# Side-chain substitutions in a minibinder against a HEPN domain-containing protein

The target was a HEPN domain-containing protein, possibly a single domain of it: MDKIKWCLEVKKGIQVVEPNKNLAEAYLKKAEESLEDMRMVKTRDWKIATAYYTMYFSVYAVLMRLGVKSEIHSCTIEFMKRFLSDYFSERECELLEDAFNARIDTQYYTDREVKDETINKIIESVPDFMVKCKDILLKITERETSEIRNVLKESKE

Starting minibinder: EKKLEILYIKILSEDDDNKVLREFRSMAVDYAESGDFTEKDLRKLADFFEENNEDFKATIDVDEEEGTVTATIEFKGNVSVLVFEIKEN

The predicted pose of the binder on its target:
């Protein structure tokens, strides 16, 4: 299954938009707010949700810097794996995917529990993941941005 | 067309976490959470999985009286159910 091709074809999927550094900074602020919420909330479900959103908003800041819009989280994770492999390891992409799946499991499954050790591993990793995304924002070049955007535009044709 | 919002997921018959069914469930939930997910979109996602996974089958049932859409998905003897609420725009 070619998920990137699907993501480029569906509404709300991956779209090339104008790069926006101010919006990237706004998403980093959302990530920091979500991290603070994660440290203050009391329930497992809210800890998982805020952990996930901290990492999601951190990655989305990188997307805005690149001029890539993605409103489907599964498409965002696939974009990271395909186009940001120089910055995100396979394990880091799996962390975000695990957090996403943990949120779904706690929020919508009627007959499944997420293990405490899984939740704790995710929570413990979140601050470093956010710092990684901040570092990526400092390292991404205009040349890399153009190359990624051109590949996406060509893939739509 | 009316939007769908995910209500819950029930696993009927899956001893192991089946990756194909897991991916369908995750993509459907994710798409529904985007706020622009309809029965037509659910059918297109189901078609995509059926085309790429030989034994994958999705049955989509609309219950107008309860205001729900139920997707029953199965793959290699494993079965899951996703239930969506039909929302007015």
């Amino acid at each position: 299954m070619d998920k990137i091709k699907w993501c480029l074809e569906v509404k709300k999927g991956i779209q090339v938009v104008e790069p926006n550094k101010n919006l990237a900074e706004a998403y980093l602020k959302k990530a920091e707010e979500s991290l603070e919420d994660m440290r203050m909330v009391k329930t497992r479900d809210w800890k998982i949700a805020t952990a996930y959103y901290t990492m999601y908003f951190s990655v989305y800041a990188v997307l805005m810097r690149l001029g890539v819009k993605s409103e489907i989280h599964s498409c965002t994770i696939e974009f990271m794996k395909r186009f940001l492999s120089d910055y995100f390891s396979e394990r880091e992409c799996e962390l975000l995917e695990d957090a996403f799946n943990a949120r779904i499991d706690t929020q919508y499954y009627t007959d499944r529990e997420v293990k405490d050790e899984t939740i704790n591993k995710i929570i413990e990793s979140v601050p470093d993941f956010m710092v990684k995304c901040k570092d990526i924002l400092l390292k991404i070049t205009e040349r890399e941005t153009s190359e990624i955007r051109n590949v996406l535009k060509e893939s739509k044709e | 067309e009316k939007k769908l919002e995910i209500l819950y997921i029930k696993i009927l018959s899956e001893d192991d976490d089946n990756k194909v069914l897991r991916e369908f469930r995750s993509m459907a939930v994710d798409y529904a959470e985007s706020g622009d997910f309809t029965e037509k979109d659910l059918r297109k996602l189901a078609d995509f999985f059926e085309e790429n996974n030989e034994d994958f089958k999705a049955t989509i049932d609309v219950d107008e009286e309860e205001g729900t859409v139920t997707a029953t998905i199965e793959f290699k003897g494993n079965v899951s159910v996703l239930v969506f609420e039909i929302k007015e725009n």

All structures and binding changes described here were computed predictions, not measurements.

## Candidate 1: E33D and F49Y

Given E33D and F49Y, the candidate was expected to bind about as well as the starting sequence, which remained the working design. In binder helix 1, the shorter Asp33 kept a hydrogen bond to target Tyr108 but lost its packing there and the salt bridge to target Arg103. Binder Tyr49, in helix 2, only grazed target Lys3. New packing elsewhere may have offset the losses.

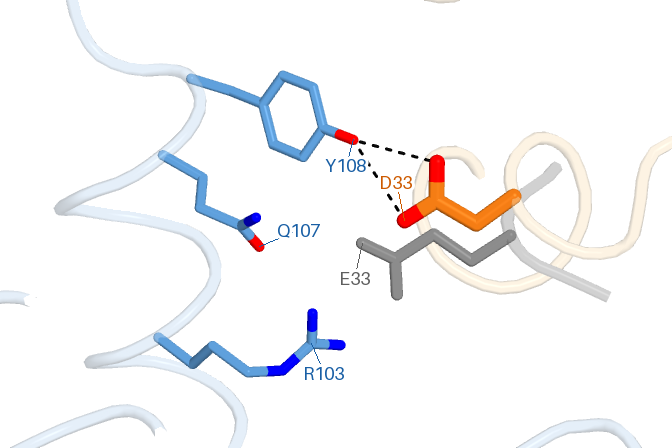
E33D beside target Arg103, Gln107 and Tyr108, with the old side chain gray, the new one orange and target residues blue. Each close-up shows one of several predicted models, with close polar atoms joined by dashes; the description keeps to bonds found in a majority of the models.

## Candidate 2: Y31V and T38Y

Y31V with T38Y brought essentially no change in predicted binding, and neither was kept. Replacing the tyrosine ring in helix 1 with valine preserved packing against target Trp6 and Ile72, although target Val10 fell out of reach. Binder Tyr38, in a loop, found no lasting partner.

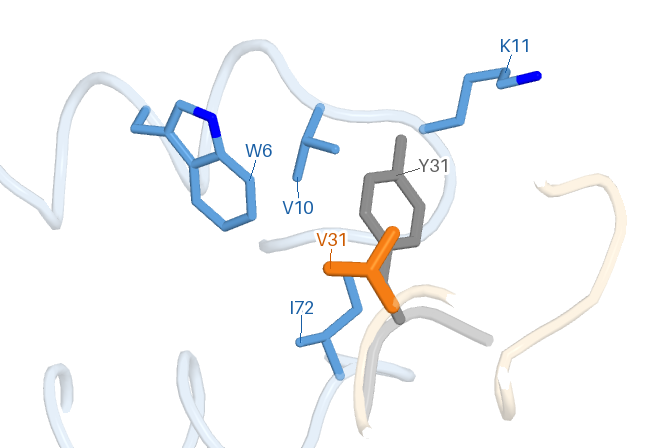
Y31V beside target Trp6, Val10, Lys11 and Ile72.

## Candidate 3: I11D and Y31M

I11D and Y31M were predicted to render the binder more potent, and both entered the working design. On binder strand 1, Asp11 still lay against target Tyr109 and added a salt bridge to target Arg112, despite the nearby negative charge of target Asp111. Binder Met31, like valine before it, touched target Trp6 and Ile72 but not Val10. The salt bridge was a plausible source of the gain, but neither substitution was tested alone.

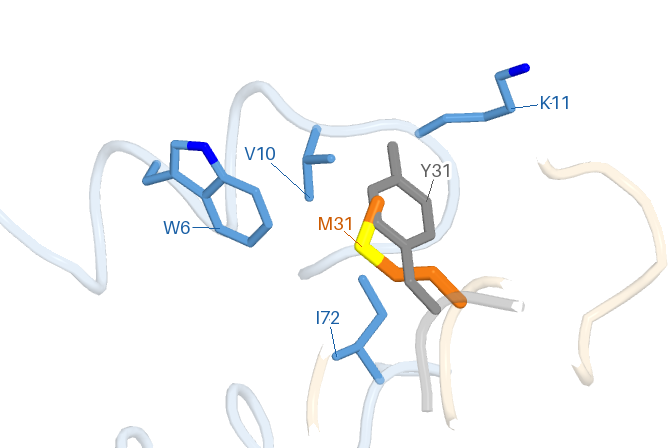
Y31M with target Trp6, Val10, Lys11 and Ile72.

## Candidate 4: I6A and L82A

I6A and L82A, in binder strands 1 and 4, favored modelled binding and were carried forward. The small Ala6 still reached target Tyr108, while binder position 82 had no stable target contact before or after. Elsewhere, binder Ser26 and Ser34 gained hydrogen bonds to target Asn101 and Lys12, respectively, so trimming the strands may have let the helix settle differently.

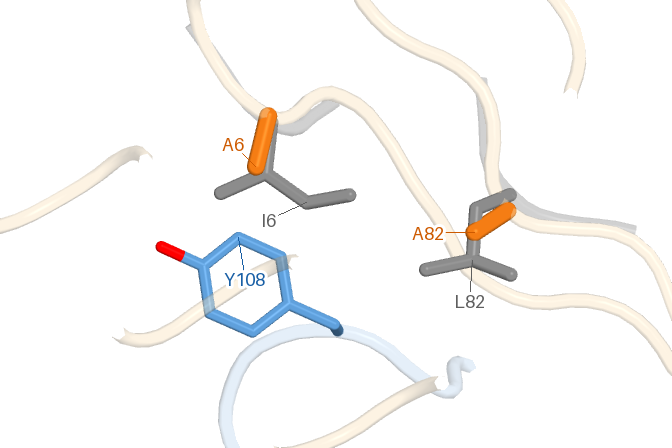
I6A and L82A, shown with target Tyr108.

## Candidate 5: S26T and M31Y

With S26T and M31Y, the candidate was expected to surpass the working design in binding, and it took that role. In binder helix 1, Thr26 stayed against target Phe100 but gave up serine's hydrogen bond to target Asn101. The restored Tyr31 spread beyond target Trp6 and Ile72 to Val10 and Lys11. Broader coverage may have helped, although candidate 2 had lost the ring without evident cost.

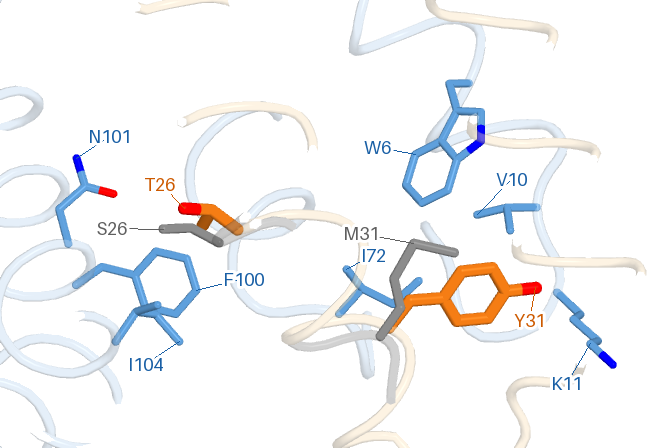
M31Y and S26T among target Trp6, Val10, Lys11, Ile72, Phe100 and Asn101.

## Candidate 6: A6R, L7I and V29I

A6R, L7I and V29I gave a worse predicted binder and were discarded. On binder strand 1, Arg6 lost alanine's contact with target Tyr108, while Ile7 settled against that ring. In the helix, binder Ile29 added packing with target Ile104. Binder Ile9, however, no longer packed against target Tyr108, suggesting that the new side chains disturbed the fit around it.

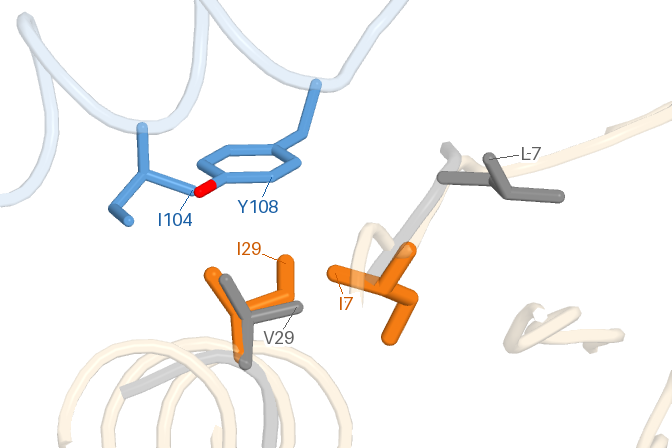
V29I and L7I beside target Ile104 and Tyr108.

## Candidate 7: L21A, E23D and S34T

L21A, E23D and S34T, all in helix 1, raised the binder's computed potency and joined the working design. Binder Asp23 kept the salt bridge to target Lys3, though it lost contact with target Met1 and lay near the like-charged target Glu97. Binder Thr34 touched target Lys12 and Glu71, as serine had, and position 21 stayed out of the interface. These contacts did not explain the gain.

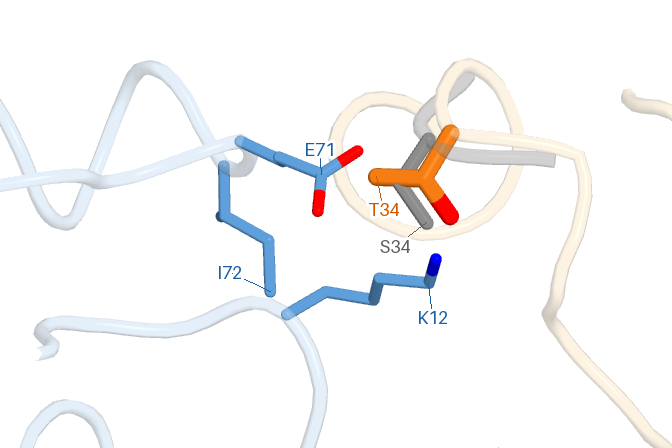
S34T beside target Lys12, Glu71 and Ile72.

## Candidate 8: I9V and M27D

I9V and M27D, within the binding region, disfavored predicted binding and were dropped. Binder Ile9 had formed backbone hydrogen bonds with target Tyr108 and Thr110, whereas valine kept only the former. In helix 1, binder Asp27 traded methionine's packing against target Lys3 and Trp6 for a salt bridge to that lysine and a hydrogen bond to target Ser74. Binder Asp23 meanwhile lost its own bridge to the lysine, so the new charge probably offered little compensation.

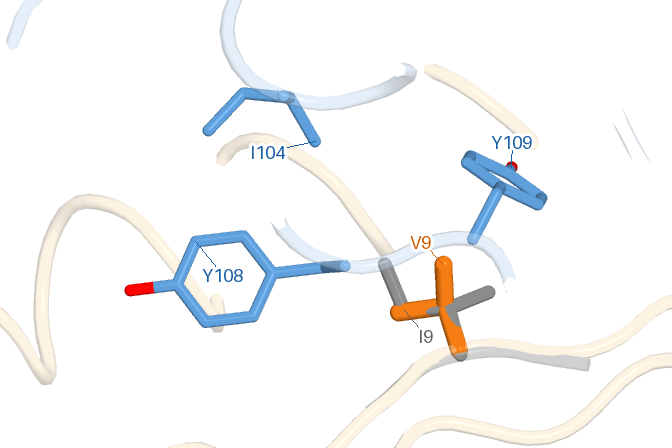
I9V beside target Ile104, Tyr108 and Tyr109.

## Candidate 9: Y8T and E33Q

Given Y8T and E33Q, the candidate was expected to fall short of the working design, which was retained. Binder Thr8, on strand 1, still touched target Thr110. Neutral Gln33 hydrogen-bonded to target Arg103, Gln107 and Tyr108, but lacked glutamate's salt bridge and ring packing. Similar losses had been tolerated in candidate 1, so removal of the negative charge itself, or of the binder's Tyr8 ring, may have mattered.

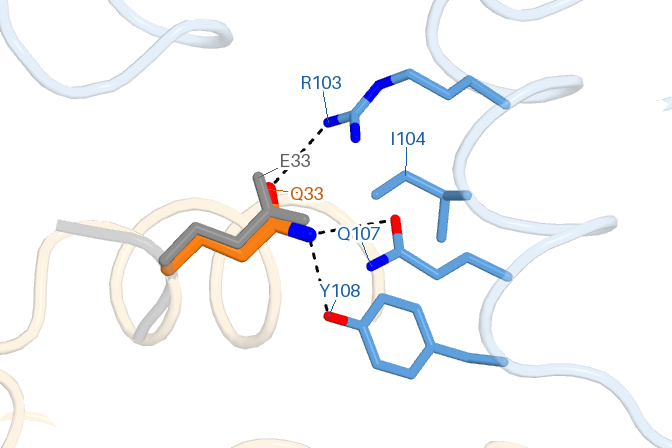
E33Q beside target Arg103, Ile104, Gln107 and Tyr108.

## Candidate 10: I9P, D11R and R25K

I9P, D11R and R25K were predicted to make the binder less potent and were not adopted. Proline has no backbone amide hydrogen to donate, and binder Pro9 lost the backbone pairing with target Tyr108 and Thr110. Charge reversal at binder position 11 removed the salt bridge to target Arg112, while Lys25 in helix 1 lost arginine's hydrogen bond to target Tyr109. Any of these could have contributed.

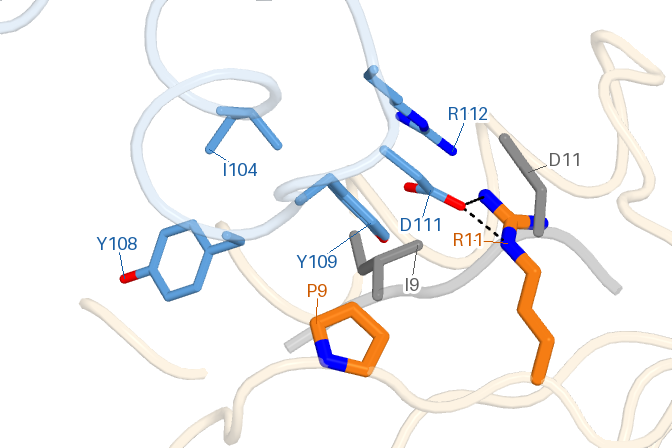
I9P and D11R with target Ile104, Tyr108, Tyr109, Asp111 and Arg112.

## Candidate 11: A6L and R25K

A6L with R25K yielded a weaker modelled binder, leaving the working design unchanged. Binder Leu6 met target Tyr108 as alanine had, so its bulk brought no new partner. Binder Lys25 again missed the hydrogen bond to target Tyr109 while remaining near the positive target Arg112. Lysine thus seemed to keep arginine's electrostatic cost without its benefit, although its effect was not isolated.

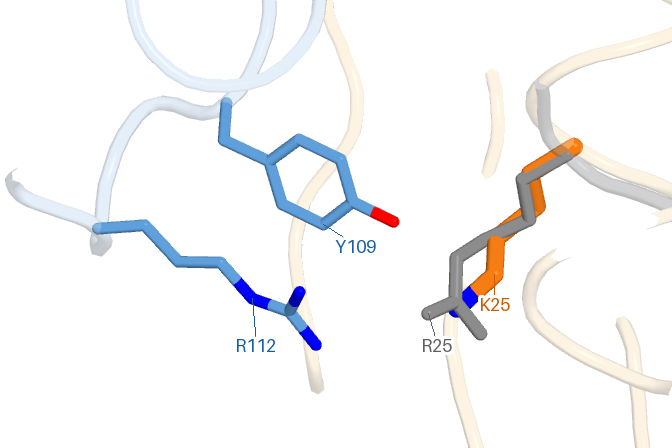
R25K beside target Tyr109 and Arg112.

## Candidate 12: E33Y and T34K

E33Y and T34K, at the end of binder helix 1, strongly disfavored computed binding and were rejected. Tyr33 only brushed target Gln107 and Tyr108, forfeiting the salt bridge to target Arg103 and the hydrogen bond to target Tyr108. Binder Lys34 exchanged packing against target Lys12 and Glu71 for a hydrogen bond to the latter's backbone. Both side chains may have been too large for this site.

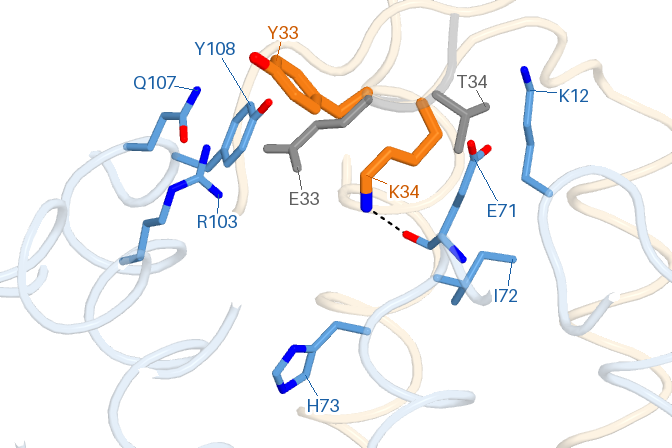
T34K and E33Y among target Lys12, Glu71, Arg103, Gln107 and Tyr108.

## Candidate 13: K10E and N78K

With K10E and N78K, the candidate was expected to bind better than the working design, and it replaced it. Binder position 10, on strand 1, only skimmed target Thr110 and Asp111 with either side chain, and position 78, on strand 4, made no persistent contact. Binder Arg22 gained a salt bridge to target Asp105, hinting at an indirect effect, but the substituted residues' own contacts offered no explanation.

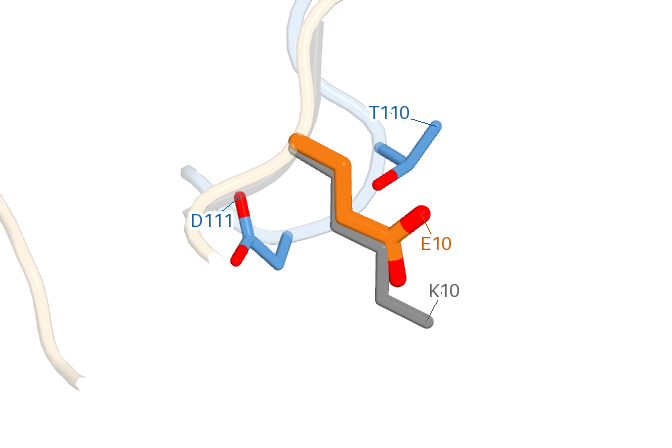
K10E beside target Thr110 and Asp111.

## Candidate 14: D11E and N53A

D11E and N53A left predicted binding about the same and were not carried forward. Binder Glu11 preserved the salt bridge to target Arg112 and rested against target Tyr109, suggesting that either acidic side chain could serve. Binder loop position 53 remained at the fringe of target Met1.

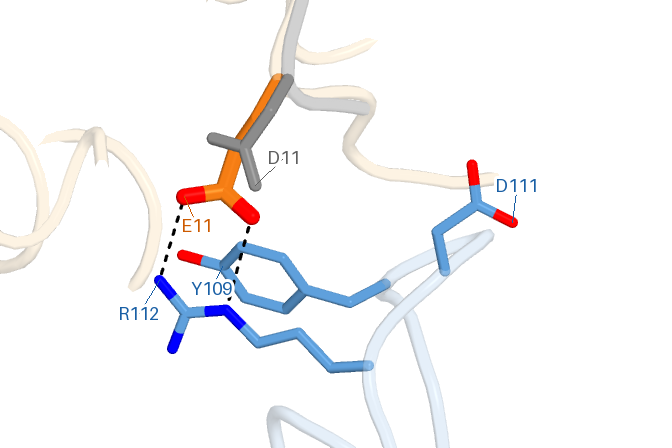
D11E beside target Tyr109, Asp111 and Arg112.

## Candidate 15: R22H and D30N

R22H and D30N lowered the binder's modelled potency and were set aside. In binder helix 1, His22 replaced the salt bridge to target Asp105 with a hydrogen bond. Binder Asp30 had hydrogen-bonded to the backbone of target His73 and Ser74 and to the serine side chain; of these bonds, Asn30 kept only the one to His73, and it packed less widely. A carboxylate accepts hydrogen bonds at both oxygens, which probably suited this site better than an amide.

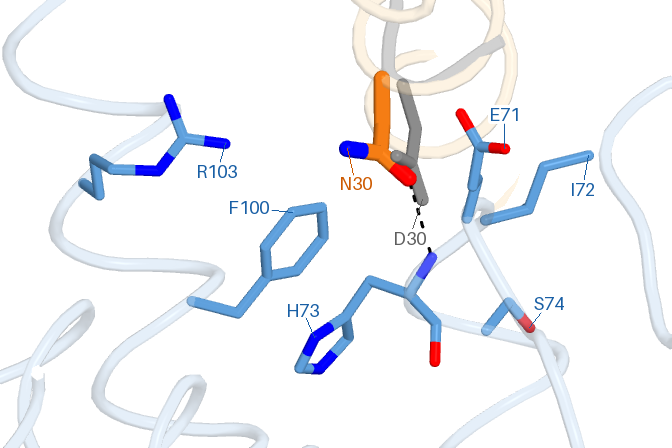
D30N among target Ile72, His73, Ser74 and Phe100.

## Candidate 16: R25I and D36E

R25I and D36E, both at the interface, were predicted to disfavor binding, so the working design stood. Nonpolar Ile25 could not reproduce the binder's hydrogen bond to target Tyr109. In the loop after helix 1, binder Glu36 still touched target Lys12 but lost aspartate's salt bridges to target Lys11 and Lys12. The extra methylene may have misplaced an otherwise suitable charge.

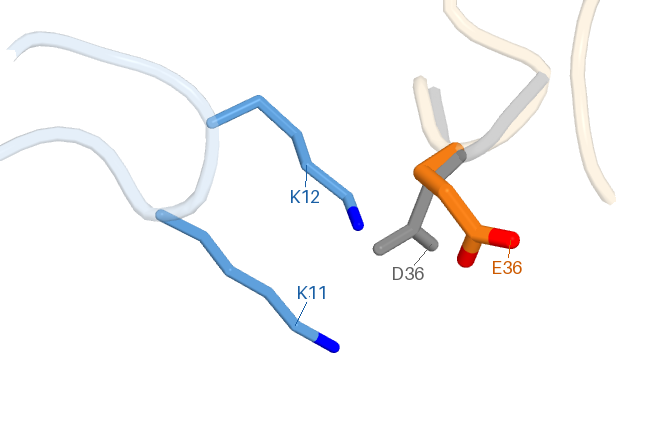
D36E beside target Lys11 and Lys12.

## Candidate 17: V29Q and T34Y

Given V29Q and T34Y, the candidate was expected to fall far short of the working design and was discarded. The binder's polar Gln29 stayed against target Tyr108 but lost valine's hydrophobic contact with target Ile104. Binder Tyr34 made only glancing contact with target Lys12 and Glu71. As in candidate 12, a large residue at position 34 accompanied a large decline, suggesting limited room there.

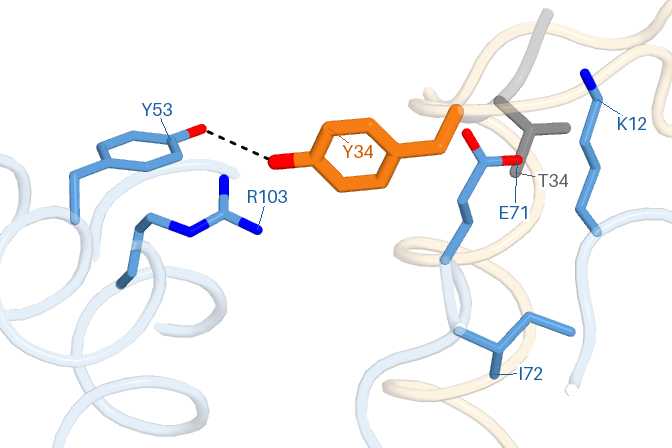
T34Y among target Lys12, Tyr53, Glu71, Ile72 and Arg103.

## The resulting design

Candidate 13 was the best overall, with a confidently modelled interface and far better predicted binding than the start. It carried I6A, K10E, I11D, L21A, E23D, S26T, S34T, N78K and L82A.

Final sequence: EKKLEALYIEDLSEDDDNKVARDFRTMAVDYAETGDFTEKDLRKLADFFEENNEDFKATIDVDEEEGTVTATIEFKGKVSVAVFEIKEN

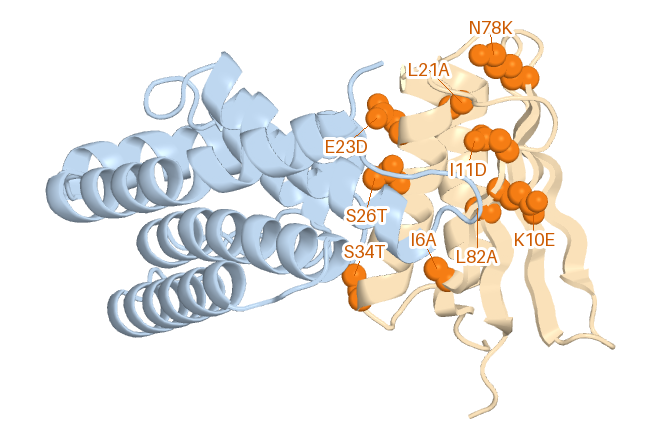
The final complex, with the target pale blue, the binder pale orange and side chains that differ from the start as orange spheres.

## What the predictions favored

Because substitutions were always combined, preferences at single positions remained inferences. On binder strand 1, the predictions favored a small residue at position 6, isoleucine at 9 with its backbone paired to target Tyr108 and Thr110, and an acid at 11 facing target Arg112.

Along binder helix 1, they favored arginines at 22 and 25 for target Asp105 and Tyr109, and nonpolar packing from Met27 and Val29 against target Trp6, Ile104 and Tyr108. Binder Thr26 covered target Phe100, while position 31 accepted several side chains able to pack against target Trp6 and Ile72. The preferred acids were binder Asp30 at target His73 and Ser74, binder Glu33 at target Arg103 (aspartate was tolerated), and the binder's loop residue Asp36 at target Lys11 and Lys12. Binder position 34 fared best as a small serine or threonine.

The predictions argued against bulk at binder positions 33 and 34, proline at 9, a positive charge at 11, polar replacements at 27 and 29, neutral amides at 30 and 33, a longer acid at 36, and loss of either arginine at 22 or 25.